The binder covers a largely hydrophobic patch on the delta subunit of ATP synthase from Chloroflexota. Helices and adjoining loops form this surface, with leucines and valines among a few aspartates and other polar residues.

Target sequence, which may be one domain of the protein: MISPQRYAKALFEIAIEKSLINEWLKQINNISLILDNEDVIVLLDSPQVPENVKFDGIETLFSDIDLLVKNLIFLMTRNRDITKFNLFKDIFNDLVDKHFEITRVQVKTANQIPTNQIEKLKESLLEFVEGSTVEISQIVDENILGGIIIRIGDKVIDASSKTKINNMKDFLLKGAA

Starting design, a 79-residue minibinder: SQLKKNRLRLQWMKRQTKKNLAKAEAILAEAQKYPEKYAELAIEYTVRVKINMFFILIHSALIQMVKEAEAEAAANGGN

Predicted starting complex, target first:
């Protein structure tokens, strides 16, 4: 078995050399739409299915994918590593984000934040992370009494209900809900 | 009994694939006329069709292997 990190690093290094990072990222995400089906993974990993039949199946699924990316799928299938595709995809996305200096930020709030406020938050976070592009994913968690919890990698900024209480119209709107 | 279960499973998969293919073709025709309205739905059914064709390919190969094993056993059982 080969680790998902080794598959991801190998493909990423070739993607850099060929200037195809964004193209192959798009292709890996499209492959994920199909490989998220557990029954597809089970059949590709099954010792009861001959290897040539698995490869014909991969050609059926991914006929329009670049040969080098498709060859990675063949290799993962041959090595019984196709069950680790989602780990591979996550690592490849992280390598792409690091290469383009993208910072992904999880924002957890009691209520949905409007799009215009999301964009203002993104601009503010750009100052904090200097020189990075910020991508925000929003999670609504009603168990938060109010305010915002911001996670950047392994760092957490907790601006929930105890912060700036004297100026808390948002707290009064979100509290006890 | 396992051979019979595999054949019934393949028949069911073929029926589902025909249904999904017809639906995908109808959605793709609408998506050509109204691409913003139907783009995500067309992607969803295209993915379903690809997966169903993959299942048919795999299970057809497995059924053929079973048929060849049955034919070989019948020939050897004549000994």
């Amino acid at each position: 078995m080969i680790s998902p990190q080794r598959y991801a690093k190998a493909l990423f290094e070739i993607a850099i050399e060929k200037s195809l990072i964004n193209e192959w990222l798009k292709q890996i995400n499209n492959i994920s739409l199909i490989l998220d089906n557990e029954d597809v993974i089970v059949l590709l990993d099954s010792p009861q299915v001959p290897e040539n039949v698995k490869f014909d199946g991969i050609e059926t699924l991914f006929s329009d994918i670049d040969l080098l990316v498709k060859n990675l799928i063949f290799l993962m299938t041959r090595n019984r590593d196709i069950t680790k595709f989602n780990l591979f995809k996550d690592i490849f996305n992280d390598l792409v984000d690091k290469h383009f200096e993208i910072t992904r930020v999880q924002v957890k709030t009691a209520n949905q934040i409007p799009t215009n406020q999301i964009e203002k938050l993104k601009e503010s976070l750009l100052e904090f992370v200097e020189g990075s592009t910020v991508e925000i994913s929003q999670i609504v968690d009603e168990n938060i009494l109010g305010g915002i919890i911001i996670r950047i990698g392994d760092k957490v900024i907790d601006a929930s209900s105890k912060t700036k209480i004297n100026n808390m119209k948002d707290f009064l709107l979100k509290g006890a809900a | 009994s396992q051979l019979k279960k595999n054949r019934l499973r393949l028949q069911w998969m073929k029926r589902q694939t025909k249904k999904n293919l017809a639906k995908a073709e109808a959605i793709l025709a609408e998506a050509q006329k109204y691409p913003e309205k139907y783009a995500e739905l067309a992607i969803e059914y295209t993915v379903r069709v690809k997966i169903n064709m993959f299942f048919i390919l795999i299970h057809s190969a497995l059924i053929q292997m079973v048929k060849e094993a049955e034919a070989e056993a019948a020939a050897n059982g004549g000994n």

The binder docks through its second helix, running from the target's Leu33 and Ile34, past Val40 and Leu43, to Val49 and Pro50. Each mutant is made from the best design so far, the incumbent, and compared with it. Every structure and binding outcome here is computed, and none is measured.

## Mutant 1: position 66

Introduced into the starting design, isoleucine in place of Val66 produces no net change in predicted binding. This binder position lies just past the stretch of helix that meets the target, and neither side chain makes a lasting contact. The extra carbon presumably has nothing to rest against, and valine stays.

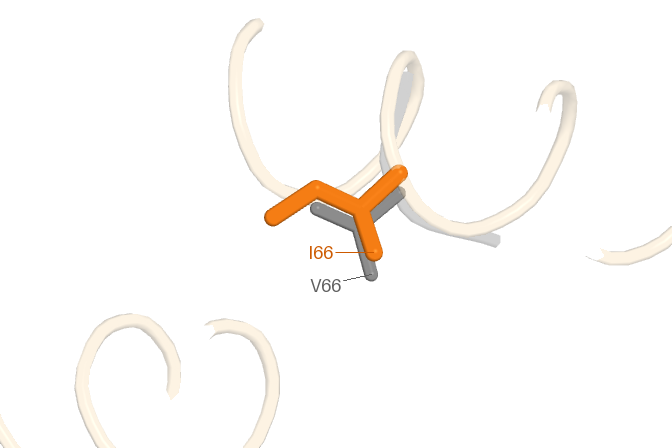
Isoleucine in place of Val66, with the old side chain gray and the new one orange; target residues, blue in close-ups, are too distant to appear. Throughout, dashed lines are the polar contacts of just the one model drawn; the discussion ignores those that don't recur across predictions.

## Mutant 2: position 55

The model suggests that tyrosine in place of Phe55 leaves affinity lower than before. Phenylalanine lies against the target's Asp39, Val40 and Leu43. Tyrosine adds a hydrogen bond to the target's Asn37 but gives up Val40. A polar group must shed water to form such a bond, so the exchange may not repay the lost packing. Phe55 is kept.

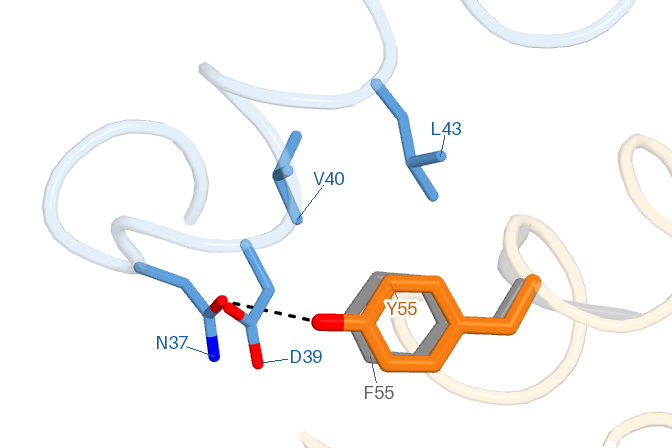
Tyrosine in place of Phe55, beside the target's Asn37, Asp39, Val40 and Leu43.

## Mutant 3: position 73

With glutamate in place of Ala73, the binder is expected to bind more tightly. Neither residue, far along the second helix, has a steady contact with the target, so the contacts do not explain the gain. An effect on the helix or on overall charge is conceivable. This mutant becomes the incumbent.

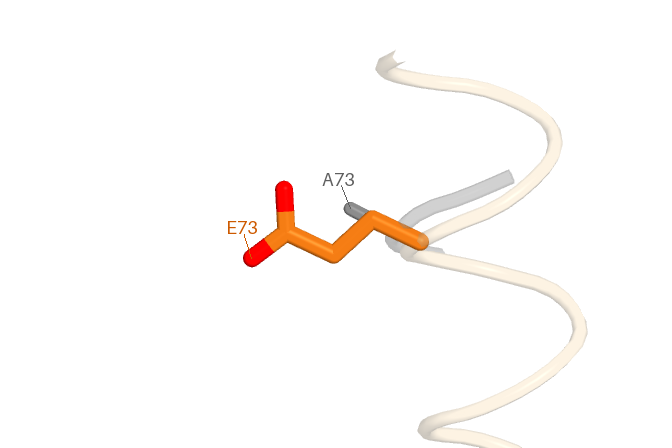
Glutamate in place of Ala73, with no target residue near enough to draw.

## Mutant 4: position 53

The predicted consequence of lysine in place of Met53 is strengthened binding. Both side chains only graze the target's Thr60, at the edge of the interface. Lysine tolerates exposure to water well, and its positive charge may suit a target helix that carries Asp56, with Asp64 just beyond, although it forms no salt bridge. Lys53 joins Glu73 in the incumbent.

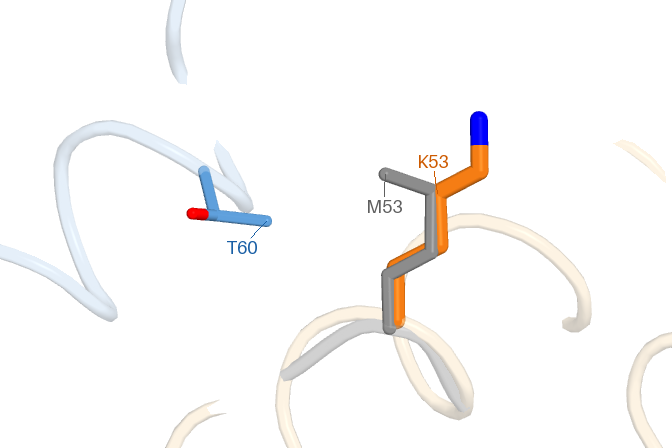
Lysine in place of Met53, near the target's Thr60.

## Mutant 5: position 65

Introduced into the incumbent, phenylalanine in place of Met65 produces a loss in computed binding. Methionine rests on Pro50 in a target loop, whereas phenylalanine finds no stable partner, and the binder's Ile58 also loses the target's Val49. A flexible chain probably settles against this loop more easily than a rigid ring. Met65 remains.

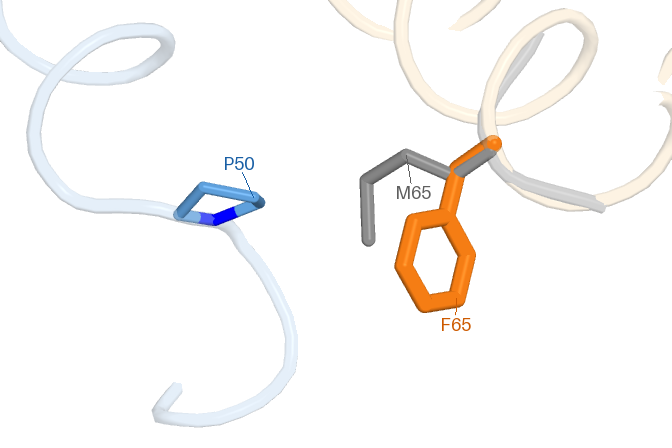
Phenylalanine in place of Met65, with the target's Pro50.

## Mutant 6: position 53

The model suggests that glutamate in place of Lys53 lowers affinity. Glutamate, too, merely brushes the target's Thr60. The binder's Leu57 gains the target's Gly57, but the salt bridge from the binder's Lys50 to the target's Asp64 disappears. Negative charge could be repelled by the target's aspartates or draw Lys50 away, and an electrostatic reading also fits lysine's advantage over methionine. Lysine stays.

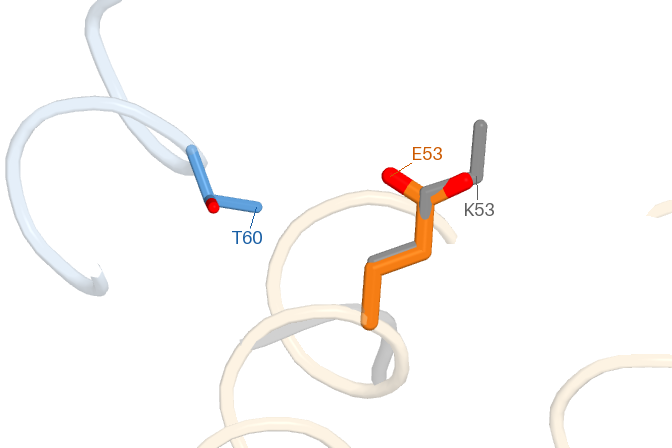
Glutamate in place of Lys53, near the target's Thr60.

## Mutant 7: position 57

With phenylalanine in place of Leu57, the binder is predicted to bind far less tightly. Leucine packs against the target's Asp56. The ring keeps that contact and adds the target's Gly57, while the binder's Ile58 loses Val49. So large a group, pressed close to the target helix, may disturb the seating of its neighbours. The mutation is dropped.

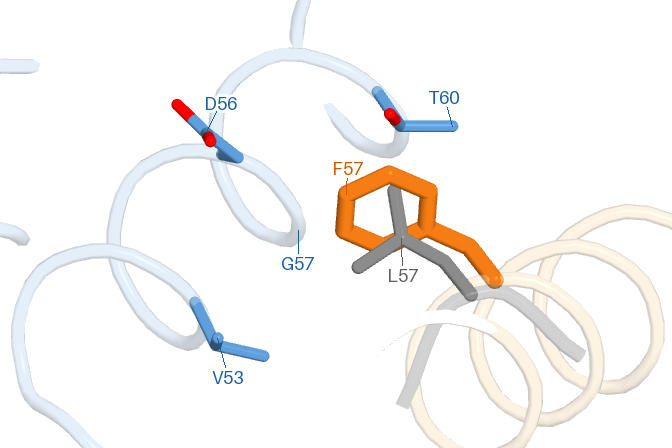
Phenylalanine in place of Leu57, facing the target's Val53, Asp56, Gly57 and Thr60.

## Mutant 8: position 62

The modelled consequence of phenylalanine in place of Leu62 is strengthened binding. Leu62 meets the target's Val49 in the starting design, but in the incumbent it only skims Gln48. Phenylalanine reaches Val49, taking over from the binder's Ile58. The binder's Lys50 and Leu57 also pick up the target's Leu61 and Gly57, respectively. The ring seems to cover the loop better and may help seat the whole helix. Phe62 is carried forward.

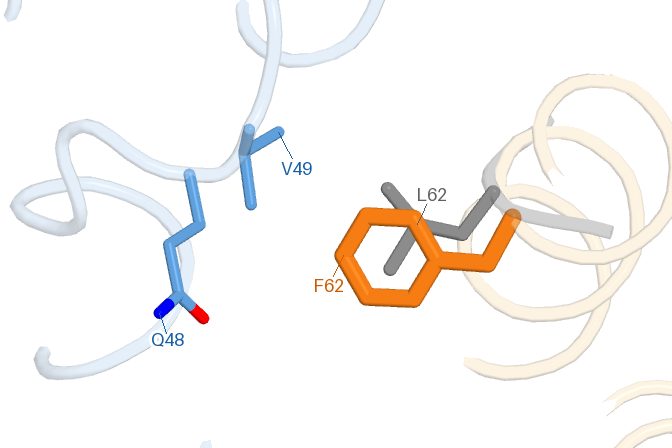
Phenylalanine in place of Leu62, beside the target's Gln48 and Val49.

## Mutant 9: position 54

Introduced into the incumbent, isoleucine in place of Phe54 produces a large loss in predicted binding. Phenylalanine sits at the centre of the patch, among the target's Val40, Leu43, Leu44, Gly57 and Leu61. With isoleucine, no reliable binding arrangement emerges. Hydrophobicity alone appears insufficient, perhaps because a shorter, branched chain cannot fill the pocket. Phe54 is retained.

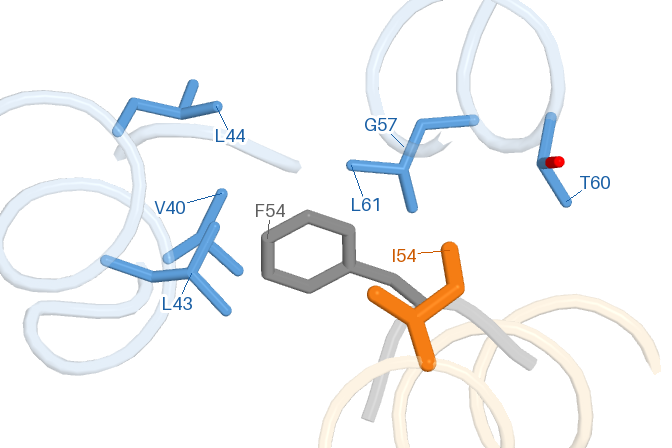
Isoleucine in place of Phe54, among the target's Val40, Leu43, Leu44, Gly57, Thr60 and Leu61.

## Mutant 10: position 61

The model suggests that valine in place of Ala61 leaves affinity lower than before. Both touch the target's Val53, but with valine the binder's Leu57 loses the target's Gly57 and its Met65 loses Pro50. Losses on either side suggest that the added bulk props the helix away from the surface. Alanine stays.

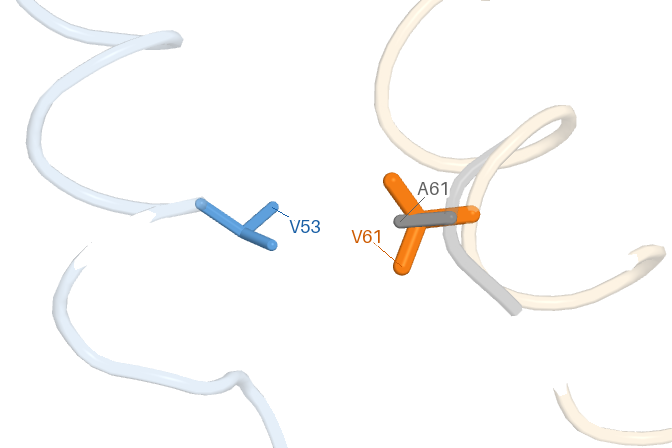
Valine in place of Ala61, against the target's Val53.

## Mutant 11: position 50

With arginine in place of Lys50, the binder is expected to bind about as tightly as the incumbent. Lysine lays its carbon chain on the target's Ile34 and Leu61 and forms a salt bridge with Asp64. Arginine does the same and adds a hydrogen bond to the Leu61 backbone, without evident benefit. Either long cation seems to serve, and lysine is kept.

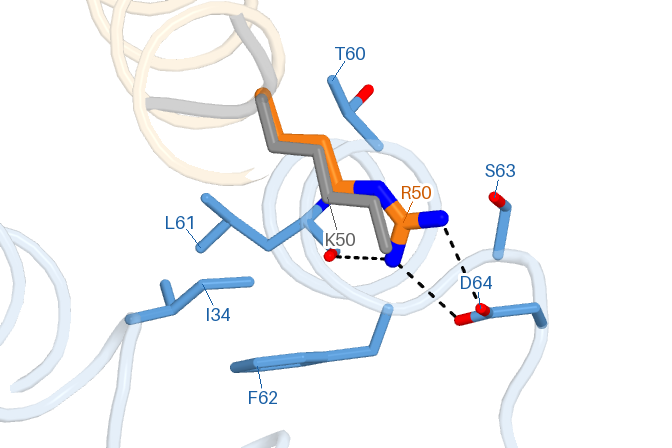
Arginine in place of Lys50, with the target's Ile34, Leu61, Asp64 and neighbouring residues.

## Mutant 12: position 58

The predicted consequence of methionine in place of Ile58 is roughly preserved binding. Isoleucine rests on the target's Leu43, and methionine extends to Val53 as well. The binder's Phe62 gains Leu43 while its Leu57 loses the target's Gly57. The pliable chain appears to redistribute the packing without improving it, so Ile58 remains.

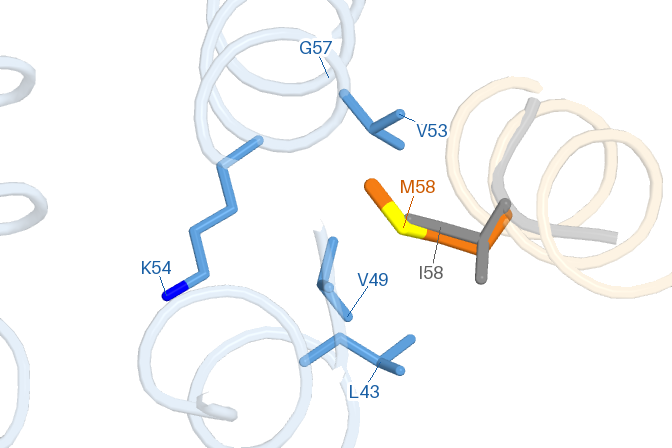
Methionine in place of Ile58, near the target's Leu43, Val49, Val53, Lys54 and Gly57.

## Mutant 13: position 57

Introduced into the incumbent, valine in place of Leu57 produces a loss in modelled binding. Valine keeps the target's Asp56 but trades Gly57 for Thr60, and the binder's Lys50 slips off the target's Leu61. With both a larger and a smaller residue faring worse, leucine's size and shape seem well matched to this surface. Leu57 stays.

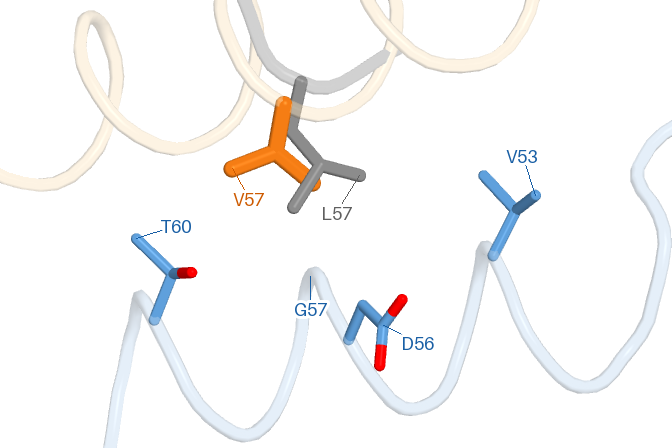
Valine in place of Leu57, facing the target's Val53, Asp56, Gly57 and Thr60.

## Mutant 14: position 43

The model suggests that threonine in place of Ile43 leaves affinity about where it was. Either residue makes only glancing contact with the target's Leu33. Little hydrophobic surface is likely to be buried here, which would explain why a polar side chain is tolerated. The incumbent is unchanged.

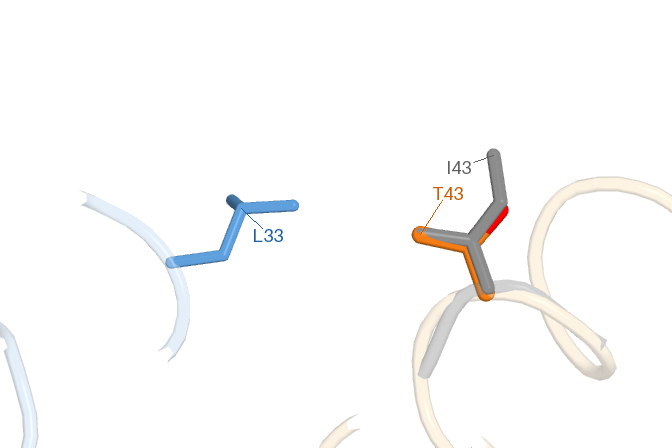
Threonine in place of Ile43, near the target's Leu33.

## Mutant 15: position 58

With leucine in place of Ile58, the binder is predicted to bind less tightly. Like methionine, leucine adds the target's Val53 to Leu43 and costs the binder's Leu57 its contact with Gly57. This time, however, the binder's Phe62 also loses Val49. Leucine branches farther from the backbone than isoleucine and may crowd that ring where unbranched methionine can bend aside. Isoleucine is kept.

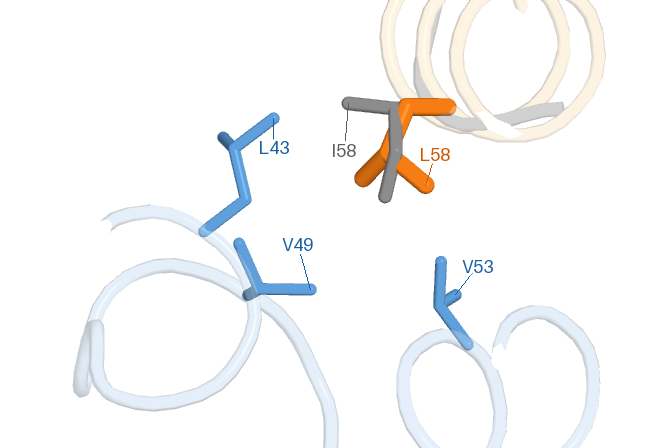
Leucine in place of Ile58, beside the target's Leu43, Val49 and Val53.

## Mutant 16: position 54

The computed consequence of asparagine in place of Phe54 is greatly weakened binding. The ring's contacts with the target's Val40, Leu43, Leu44, Gly57 and Leu61 give way to a complex that cannot be placed with confidence. Asparagine presumably underfills the pocket, as isoleucine seems to, and also offers a polar amide to greasy walls. Phe54 stays.

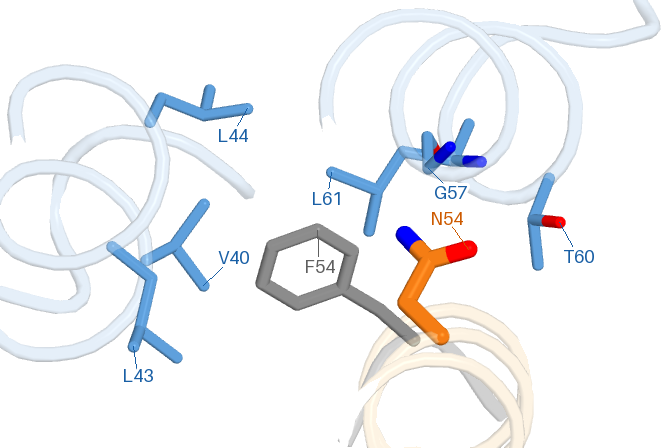
Asparagine in place of Phe54, laid onto the earlier design's pose among the target's Val40, Leu43, Leu44, Gly57, Thr60 and Leu61.

## Mutant 17: position 58

Introduced into the incumbent, histidine in place of Ile58 produces a large loss in predicted binding. Isoleucine lies on the target's Leu43, but the histidine mutant has no dependable docked structure. A stiff, polar ring probably suits neither the shape nor the chemistry of this site, where even leucine is a setback. The mutation is discarded.

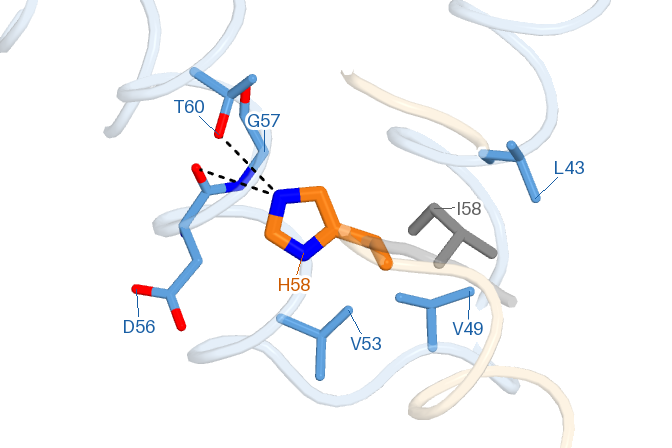
Histidine in place of Ile58, with the target's Leu43, Val49, Val53 and neighbouring residues.

## Mutant 18: position 50

The model suggests that methionine in place of Lys50 leaves affinity far lower than before. Methionine preserves the packing against the target's Ile34 and Leu61 but cannot form the salt bridge to Asp64. Since arginine keeps that bridge and is tolerated, the positive charge is the likely requirement. Lys50 is retained.

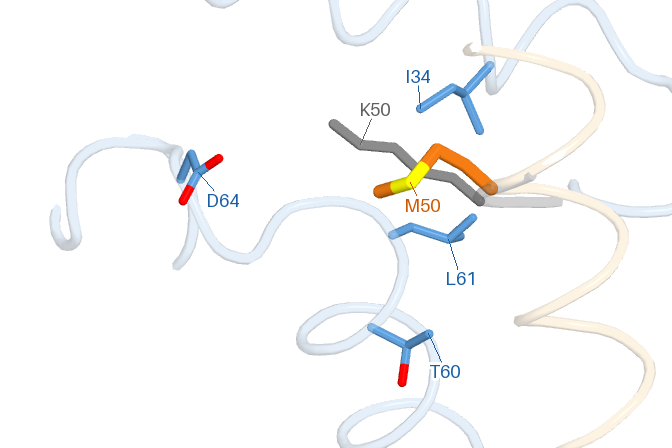
Methionine in place of Lys50, near the target's Ile34, Thr60, Leu61 and Asp64.

## The resulting design

The best design overall is mutant 8, which carries lysine in place of Met53, phenylalanine in place of Leu62 and glutamate in place of Ala73. It is predicted to bind far better than the starting design, and its interface is modelled with confidence.

Final sequence: SQLKKNRLRLQWMKRQTKKNLAKAEAILAEAQKYPEKYAELAIEYTVRVKINKFFILIHSAFIQMVKEAEAEEAANGGN

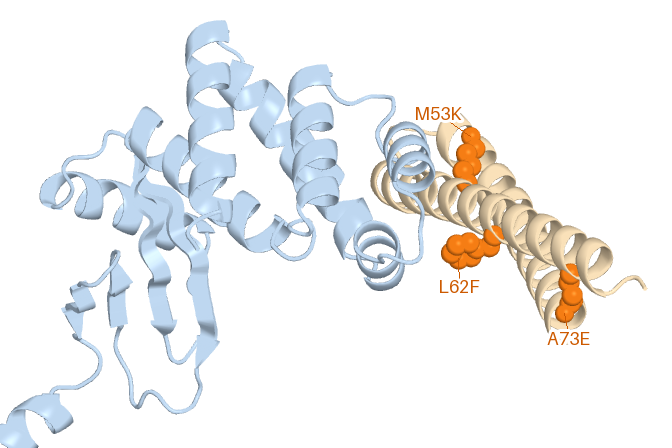
The whole final complex, with the target pale blue, the binder pale orange and the side chains that differ from the start as orange spheres.

## What this target wants

The predictions favor a hydrophobic helix face anchored by the binder's Phe54, in the pocket lined by the target's Val40, Leu43, Leu44, Gly57 and Leu61. They also favor a long, positive side chain at binder position 50, lysine or arginine, paired with the target's Asp64.

Around these anchors, shape counts. The preferred binder residues are phenylalanine at 55 against Val40 and Leu43, leucine at 57 against Asp56 and Gly57, isoleucine or methionine at 58 on Leu43, and small alanine at 61 against Val53. The target's loop is best covered by phenylalanine at 62 on Val49 and methionine at 65 on Pro50. The binder's Val47 and Ile51 pack around the target's Ile34 but are not varied. Away from the core, the predictions prefer lysine at binder position 53 and, for reasons the contacts leave open, glutamate at 73.

They argue against shrinking Phe54, removing the charge at 50, putting an acid at 53 or a polar residue at 54 or 58, and adding bulk at 57, 61 or 65. A new contact or hydrogen bond is a poor guide on its own, so judge each mutation also by what its neighbours keep.